The target is a KH domain-containing protein from candidate phyla bacteria: MNKLLDLAKFLISNIVTNKDGLEITIATPQENVAIVNVKADSADIPIIIGKKGIVIRALRSILRIRAPLDNKFIDISIDDGLQHN

The starting binder is an antibody Fv: VH: DVQLQESGPSLVKPSQTLSLTCSVTGDSISSSYWSWIRKFPGNRLEYMGYVLSGGGTDYNPSLKSRISITRDTSKNQYYLDLNSVTTEDTATYYCANNNLVYWGQGTLVTVSA VL: DIVLTQSPATLSVTPGNSVSLSCRASQSIDRYLHWYQQKSHESPRLLIKYASILESGIPSRFSGSGSGTDFTLSINSVETEDFGMYFCQQGEDFLGTFGGGTKLEIK

The two are predicted to dock like this:
């Protein structure tokens, strides 16, 4: 869990323009599931997603390397503040 | 607390441009990305595209250059323009948030001579 | 292109009985599969995300299972408000595609 969060912070903080606006959390809606939630300044959202989602899909692929190591399904999602848990 | 509502004409003639508005309340549209989806009469759903917080877009290749999604953050609205429509564009059109959790009520648009 | 095939196209059930709906993907999508319900004259409603995670506010009689290519939505003891359309959607792609739907109707 901490290693997944550290990896996500390392990857994303090094591509955004405002690290102070970046908020990364991990939701564990089930024991074997981890969702990396990313909240960022509006100017950084296009950077994180990329054209046709190419950046965020690449981020997902790298984070999924942790899946067999942590025995978890892993996804990354943009937190728009609309979701309720 | 977030609500989305579609508005626009219910009838459009072939070769015209279908233009719809999604009004968002309860949150700002500048903080994520916002989607358009349509449902055809045979119950087939199609993800049309989205607009990002910075105004950038990504579109379903099946719509090619006919589609344009834009936004106006001062009105908290985003828009769908679908050019050169045919009767095959008759569908119920929905706006939705990035995770497709919050949807508008949908608006039926009929393309008919 | 990832194709989602839902079966059956229509499923008739007497309230109180249990049903299972199938969604099959043309290639592996891991657990990137979501289920939606759409009742007549309503917008789609998210039921299940990531194959098995119940969305907040959804009754516990709904459950999901599967990974890879074969997915199932189960409704234990169908209630009258459950009749309508059910769609699966793949989340592997950013503009994820939907299945053709299963209509759940009263027997």
């Amino acid at each position: 869990m901490n290693k997944l969060l550290d990896l996500a912070k390392f990857l994303i903080s090094n591509i955004v323009t405002n690290k102070d606006g970046l908020e990364i959390t991990i939701a564990t809606p089930q024991e074997n599931v981890a969702i990396v939630n990313v909240k960022a300044d509006s100017a950084d959202i296009p950077i994180i997603i990329g054209k046709k989602g190419i950046v965020i899909r690449a981020l997902r692929s790298i984070l999924r390397i942790r899946a067999p190591l942590d025995n978890k399904f892993i996804d990354i999602s943009i937190d728009d503040g609309l979701q309720h848990n | 607390d977030v609500q989305l509502q579609e508005s626009g004409p219910s009838l459009v003639k072939p070769s015209q441009t279908l233009s719809l508005t999604c009004s968002v309340t309860g949150d700002s549209i500048s903080s994520s990305y916002w989607s358009w989806i349509r449902k055809f009469p045979g119950n087939r759903l199609e993800y049309m595209g989205y607009v990002l917080s910075g105004g950038g877009t990504d579109y379903n290749p099946s719509l090619k250059s006919r589609i344009s999604i834009t936004r106006d953050t001062s009105k908290n609205q985003y828009y769908l323009d679908l050019n050169s429509v045919t009767t095959e564009d008759t569908a119920t059109y929905y706006c939705a948030n990035n995770n497709l959790v919050y949807w508008g009520q949908g608006t039926l648009v009929t393309v008919s001579a | 292109d990832i194709v989602l095939t839902q079966s059956p196209a229509t499923l008739s059930v007497t309230p109180g009985n249990s049903v299972s709906l199938s969604c099959r993907a043309s290639q592996s999508i891991d657990r990137y599969l979501h289920w939606y319900q759409q009742k007549s004259h309503e917008s789609p409603r998210l039921l299940i995300k990531y194959a098995s995670i119940l969305e907040s506010g959804i009754p516990s009689r709904f459950s999901g299972s599967g990974s890879g290519t074969d997915f199932t939505l189960s409704i234990n003891s169908v209630e009258t408000e459950d009749f309508g359309m059910y769609f699966c959607q793949q989340g592997e792609d950013f503009l994820g595609t939907f299945g053709g739907g299963t209509k759940l109707e009263i027997k």

The site spans a helical patch (S42, I45, P46, I49), the helical arginines R57, R60 and R64, a strand surface (I35, F73, D75, I78), and loops carrying Q30, K52, D80 and L82. Binder residues are marked VH or VL, unmarked residues are the target's, and numbering is sequential along each chain. All structures and effects on binding come from computational prediction, not laboratory measurement. Each mutant is compared with the template, the best design so far.

VH S30D + L52Q + S53G + D58E is predicted to be neutral, leaving the template unchanged. VH Q52 keeps the leucine's contact with I49 but not P46, and VH G53 gives up a hydrogen bond to the S42 backbone. VH D30 remains peripheral, and VH E58 still meets K52.

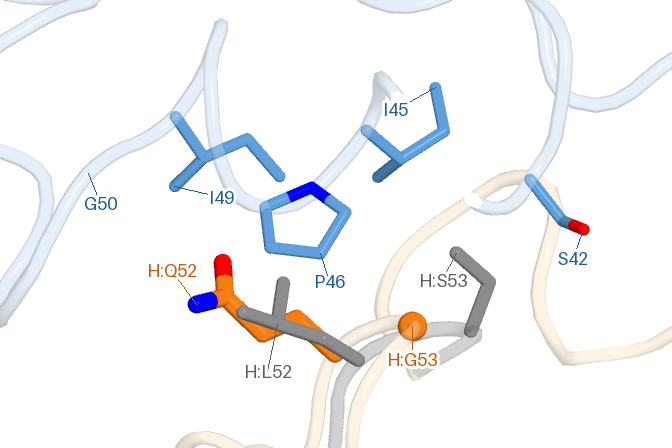
VH L52Q and S53G near S42, P46 and I49, with old side chains gray, new ones orange and target residues blue. Only one of the repeated predictions is pictured each time, with dashes for its possible hydrogen bonds; only those that persist from model to model count as bonds in the text.

VL Y50G is expected to reduce affinity. This CDR-L2 tyrosine lies against I35, F73 and D75 and hydrogen-bonds to D75. Glycine only grazes F73, presumably leaving the strand surface poorly covered.

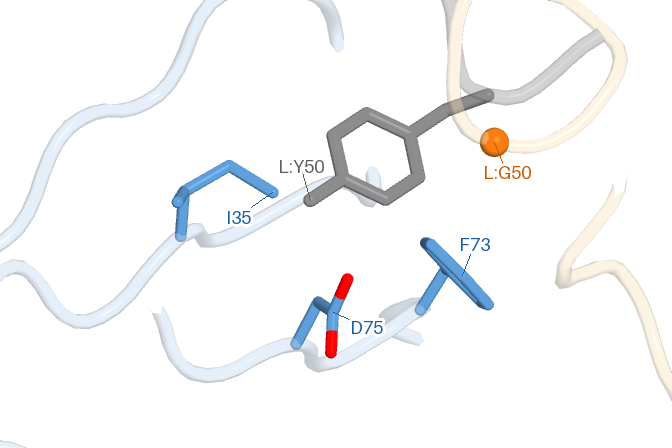
VL Y50G beside I35, F73 and D75.

With VL Y50H, predicted affinity holds steady, and the template keeps its tyrosine. Histidine loses I35 but preserves the other packing and the D75 hydrogen bond, suggesting that a smaller polar ring suffices.

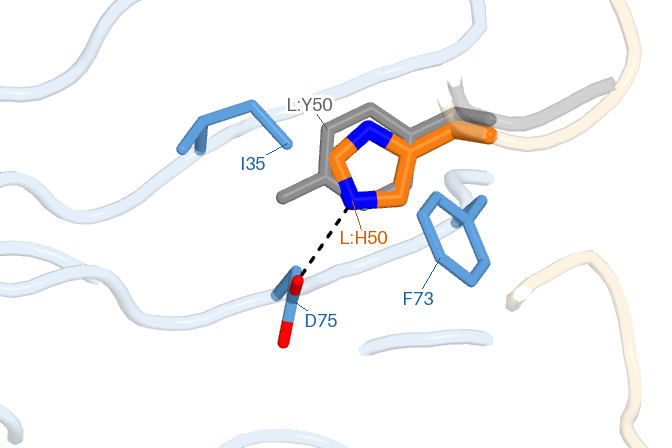
VL Y50H beside I35, F73 and D75.

VH Y33T + VH Y50W + VL R31L + VL Y50I is predicted to be strongly deleterious. The substitutions remove the ring resting on I49 and the side chains that hydrogen-bond to Q30 and D75. The mutant cannot be placed reliably on the target, and no single substitution can be blamed.

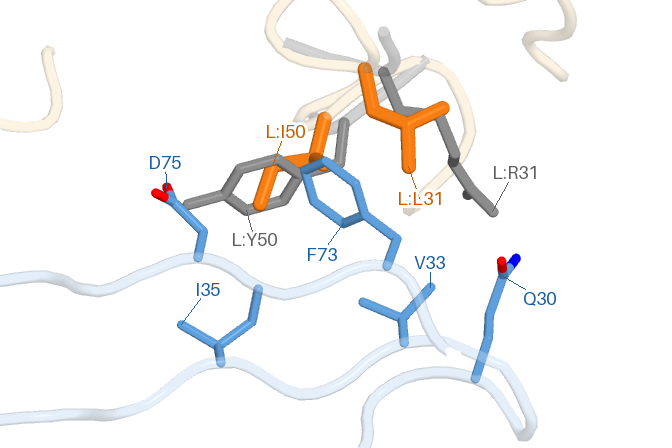
VL Y50I and R31L overlaid on the template's pose, near Q30, F73 and D75.

Predicted affinity falls with VL Y50F. Phenylalanine preserves the packing against I35, F73 and D75 but lacks the hydroxyl that bonds to D75. Since histidine is tolerated, that hydrogen bond appears to matter more than reaching I35.

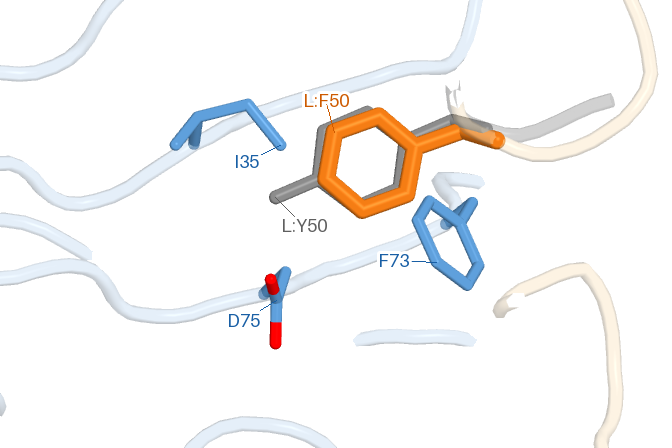
VL Y50F beside I35, F73 and D75.

VH N99M + VL D30N + VL Y32W + VL S52F is expected to reduce affinity sharply. In the template, these positions respectively bond to S77, pair with R64, bond to the I74 backbone and bond to Q30. Added bulk and lost polar partners may both contribute, but the mutant's binding geometry is too uncertain to tell.

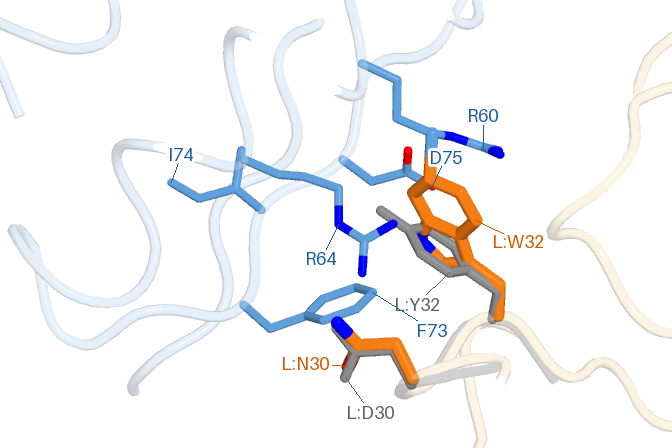
VL Y32W and D30N near R60, R64, F73 and I74.

VL G91S is predicted to be beneficial and enters the template. This CDR-L3 position bonds to R60 through its backbone before and after, while VH V101 and VH Y102 gain contact with H84 elsewhere. Serine may restrain the loop, but the local contacts do not explain the gain.

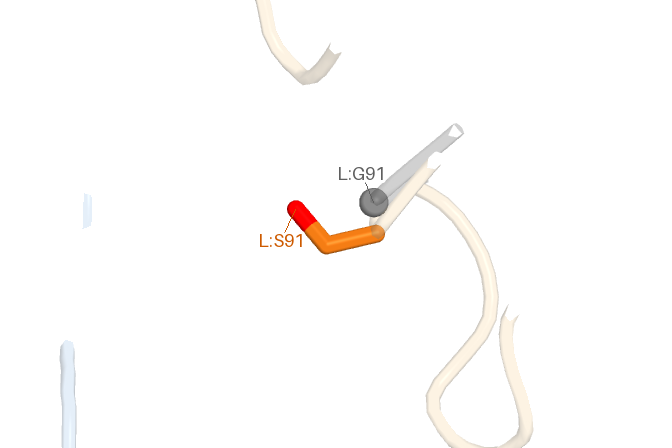
VL G91S, with no target residue close enough to show.

Predicted affinity falls steeply with VL Y32D. The CDR-L1 tyrosine nestles among R60, R64, F73 and D75, hydrogen-bonding to R64 and the I74 backbone. Aspartate forms a salt bridge with R64 and still touches F73, but sits near the like-charged D75. Repulsion and the lost tyrosine contacts probably outweigh the new ion pair.

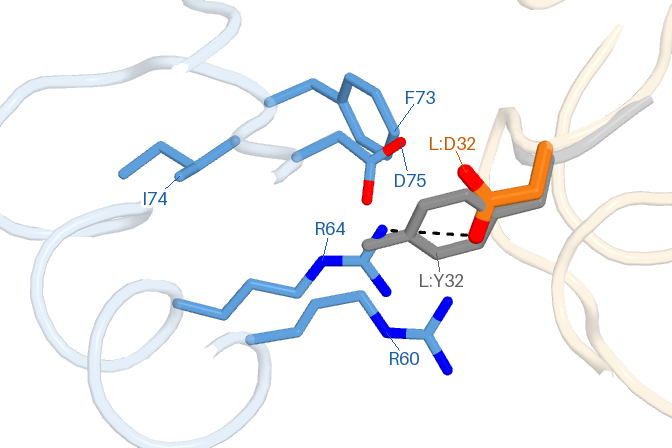
VL Y32D among R60, R64, F73, I74 and D75.

VL R31H is predicted to be deleterious. Histidine retains contact with F73 but not the arginine's hydrogen bond to Q30, perhaps for lack of reach. VL S52 also loses a bond to Q30 and VH D58 its salt bridge with K52, although the VH T57 backbone gains a bond to K51.

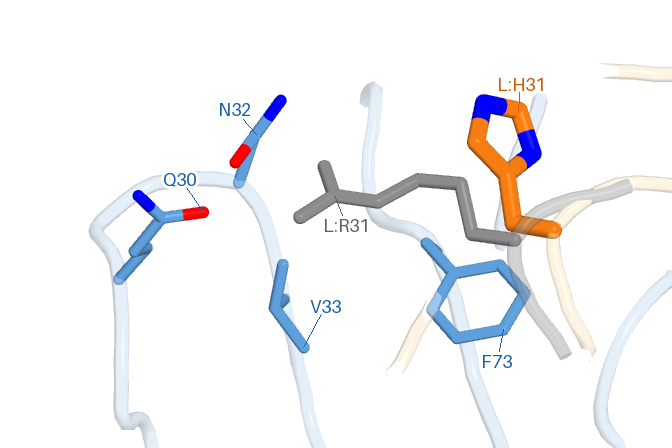
VL R31H near Q30 and F73.

VH S30Q + S32F + D58E + N97Y is expected to reduce affinity. VH F32 reaches the hydrophobic I45, I49 and I78, but VH Y97 loses the asparagine's bond to D80 and contact with L82. The binder shifts, and hydrogen bonds to the S42 and I78 backbones disappear, as does the K52 salt bridge. The added packing apparently fails to offset these losses.

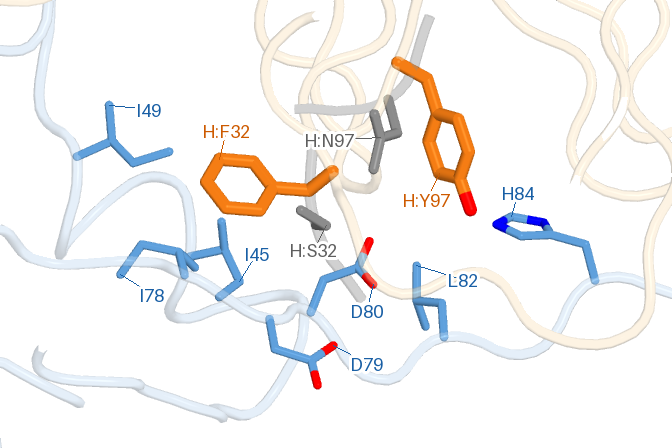
VH S32F and N97Y near I45, I49, I78, D80 and L82.

A large drop in predicted affinity follows VH Y50Q + VL R31V + VL S52K + VL S91Q. The side chains that bond to Q30 are replaced, and a longer residue occupies the position whose backbone binds R60. No dependable arrangement of the complex emerges, so the cause is unresolved.

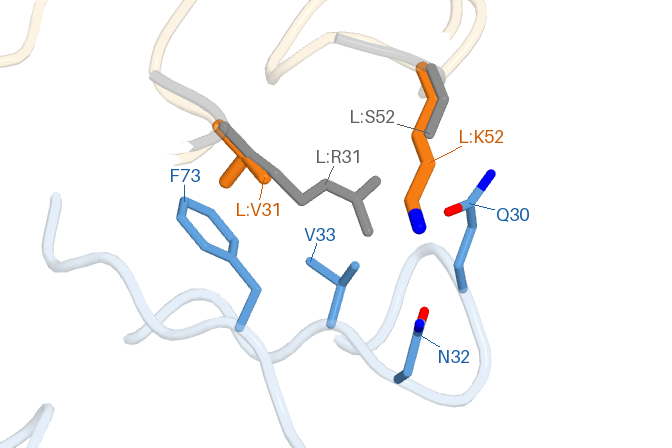
VL R31V and S52K overlaid on the template's pose, near Q30, V33 and F73.

For VH Y33K, predicted affinity falls. The CDR-H1 tyrosine rests against I49 and I78, whereas lysine finds no stable partner, and the H84 contacts elsewhere lapse. A flexible, charged side chain probably suits these isoleucines poorly.

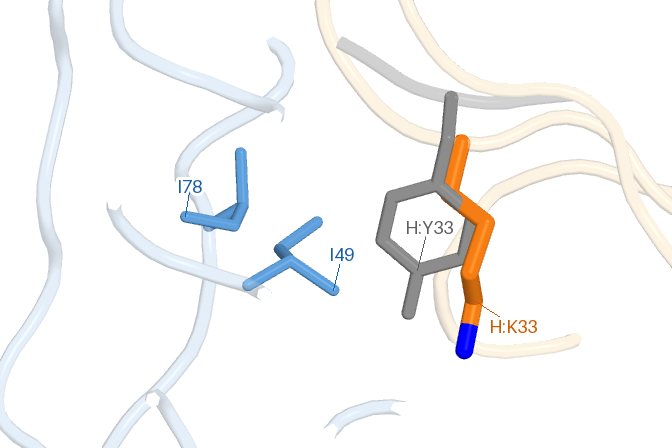
VH Y33K beside I49 and I78.

VH N98L is expected to enhance affinity and is carried forward. The CDR-H3 asparagine bonds to the I78 backbone and touches D80, while leucine merely brushes I49, so direct contacts do not explain the result. The benefit may lie in neighboring adjustments: VH Y33 trades I49 for I45 and D80, and the VH T57 backbone bonds to K51, though the K52 salt bridge is lost.

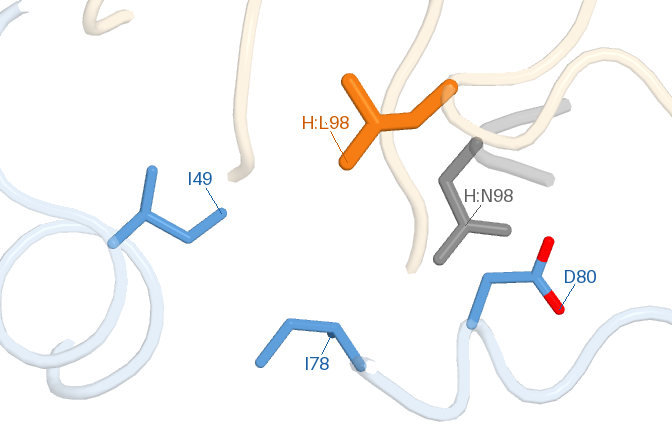
VH N98L near I49, I78 and D80.

VH D27R + VH W34Y + VH Y50M + VL Y50V is predicted to be highly deleterious. VH D27 and VH W34 both contact L82 in the template, and valine cannot reproduce the bond from VL Y50 to D75. That loss fits the earlier single mutants, but its share is unknown, and this complex has no reliable geometry.

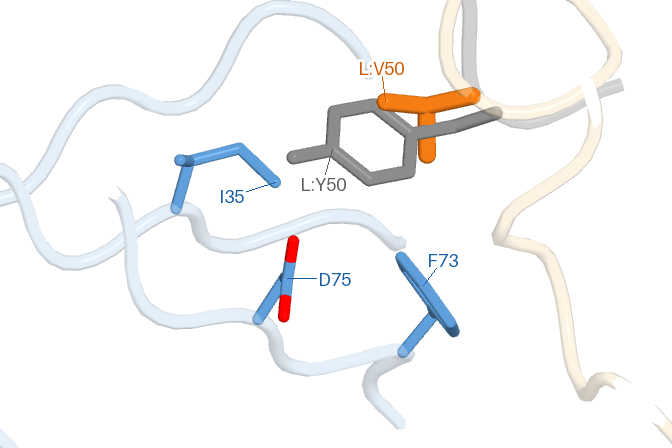
VL Y50V overlaid on the template's pose, beside I35, F73 and D75.

VH G56I leaves predicted affinity about the same, so the template stands. Isoleucine reaches P46 from CDR-H2, where glycine has no lasting contact, but this added packing seems insufficient alone.

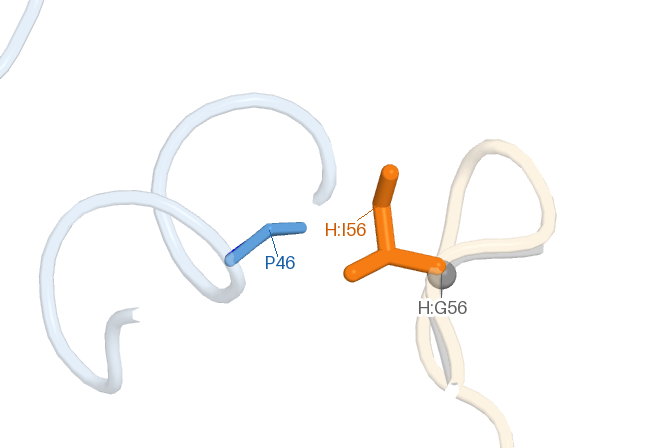
VH G56I beside P46.

VL G96P is predicted to be neutral and does not replace the template. Neither residue engages the target steadily. Proline may stiffen CDR-L3, where the VL E92 backbone gains a hydrogen bond to R57.

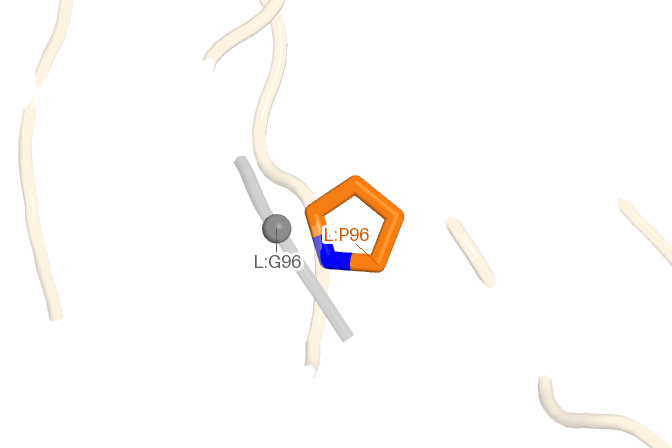
VL G96P, with no target residue near enough to draw.

VH L98W is expected to reduce affinity. Tryptophan packs against I49 and I78 more fully than leucine, and VL D93 gains a salt bridge with R57, but VH N99 loses its bond to the I78 backbone. The bulky ring may displace its neighbor.

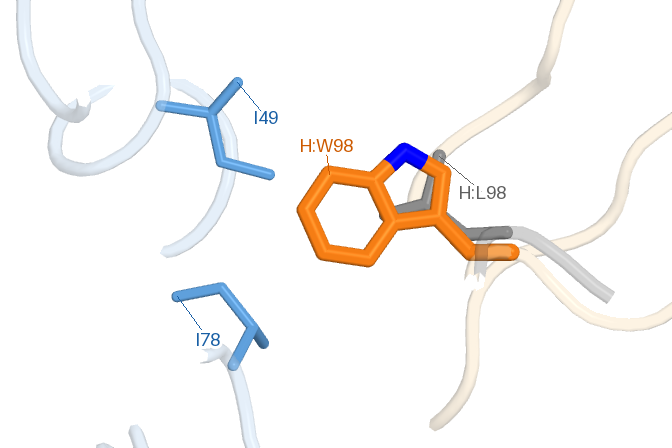
VH L98W beside I49 and I78.

Predicted affinity rises with VH S31A + VH G56I + VH Y102R + VL G96P, which becomes the template. VH A31 sits more firmly against D80 than serine does, VH S30 gains a bond to the D80 backbone, and VH I56 meets P46. VH R102 gives up the tyrosine's bonds to Q83 and H84 and only skims L82. Because VH G56I and VL G96P are each predicted to be neutral alone, the gain presumably involves the other substitutions or the combination.

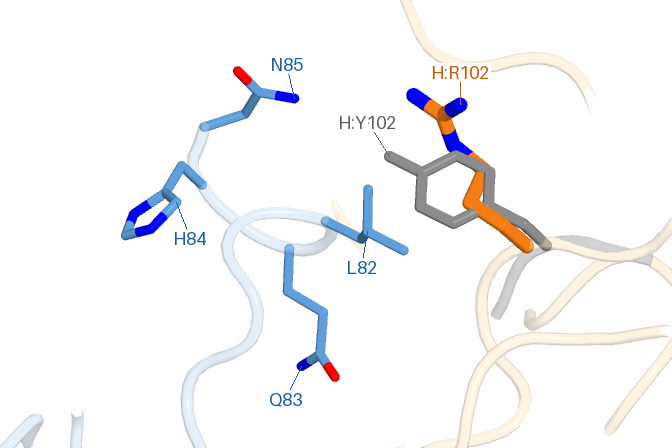
VH Y102R near L82, Q83 and H84.

The best design thus carries VH S31A + G56I + N98L + Y102R and VL G91S + G96P. Its interface is modelled with confidence, and its predicted affinity is far above that of the starting Fv. Its sequence is: VH: DVQLQESGPSLVKPSQTLSLTCSVTGDSISASYWSWIRKFPGNRLEYMGYVLSGGITDYNPSLKSRISITRDTSKNQYYLDLNSVTTEDTATYYCANLNLVRWGQGTLVTVSA VL: DIVLTQSPATLSVTPGNSVSLSCRASQSIDRYLHWYQQKSHESPRLLIKYASILESGIPSRFSGSGSGTDFTLSINSVETEDFGMYFCQQSEDFLPTFGGGTKLEIK

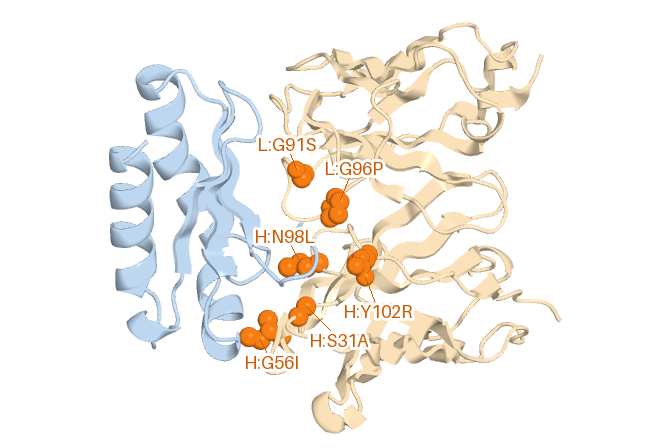
The final complex, with the target pale blue, the binder pale orange and side chains that differ from the start as orange spheres.

On the light chain, the predictions favor rings that both pack and hydrogen-bond: tyrosine at VL 32 against R60, R64 and F73, and tyrosine or histidine at VL 50 to engage D75. Arginine is preferred to histidine at VL 31, where it joins VL S52 in binding Q30. Serine is favored at VL 91, while the acidic VL D30 and VL E92 complement the target's arginines.

On the heavy chain, they favor tyrosine over lysine at VH 33 beside the isoleucine patch, and the medium-sized, nonpolar leucine over asparagine or tryptophan at VH 98. The flanking VH N97 and VH N99 supply hydrogen bonds to D80 and the I78 backbone. VH A31, VH I56, VH R102 and VL P96 are supported only as a set. The changes to avoid are an acid near D75, a charge facing the isoleucines, loss of the hydrogen-bond donor at VL 50, and bulk that adds packing at the expense of neighboring hydrogen bonds.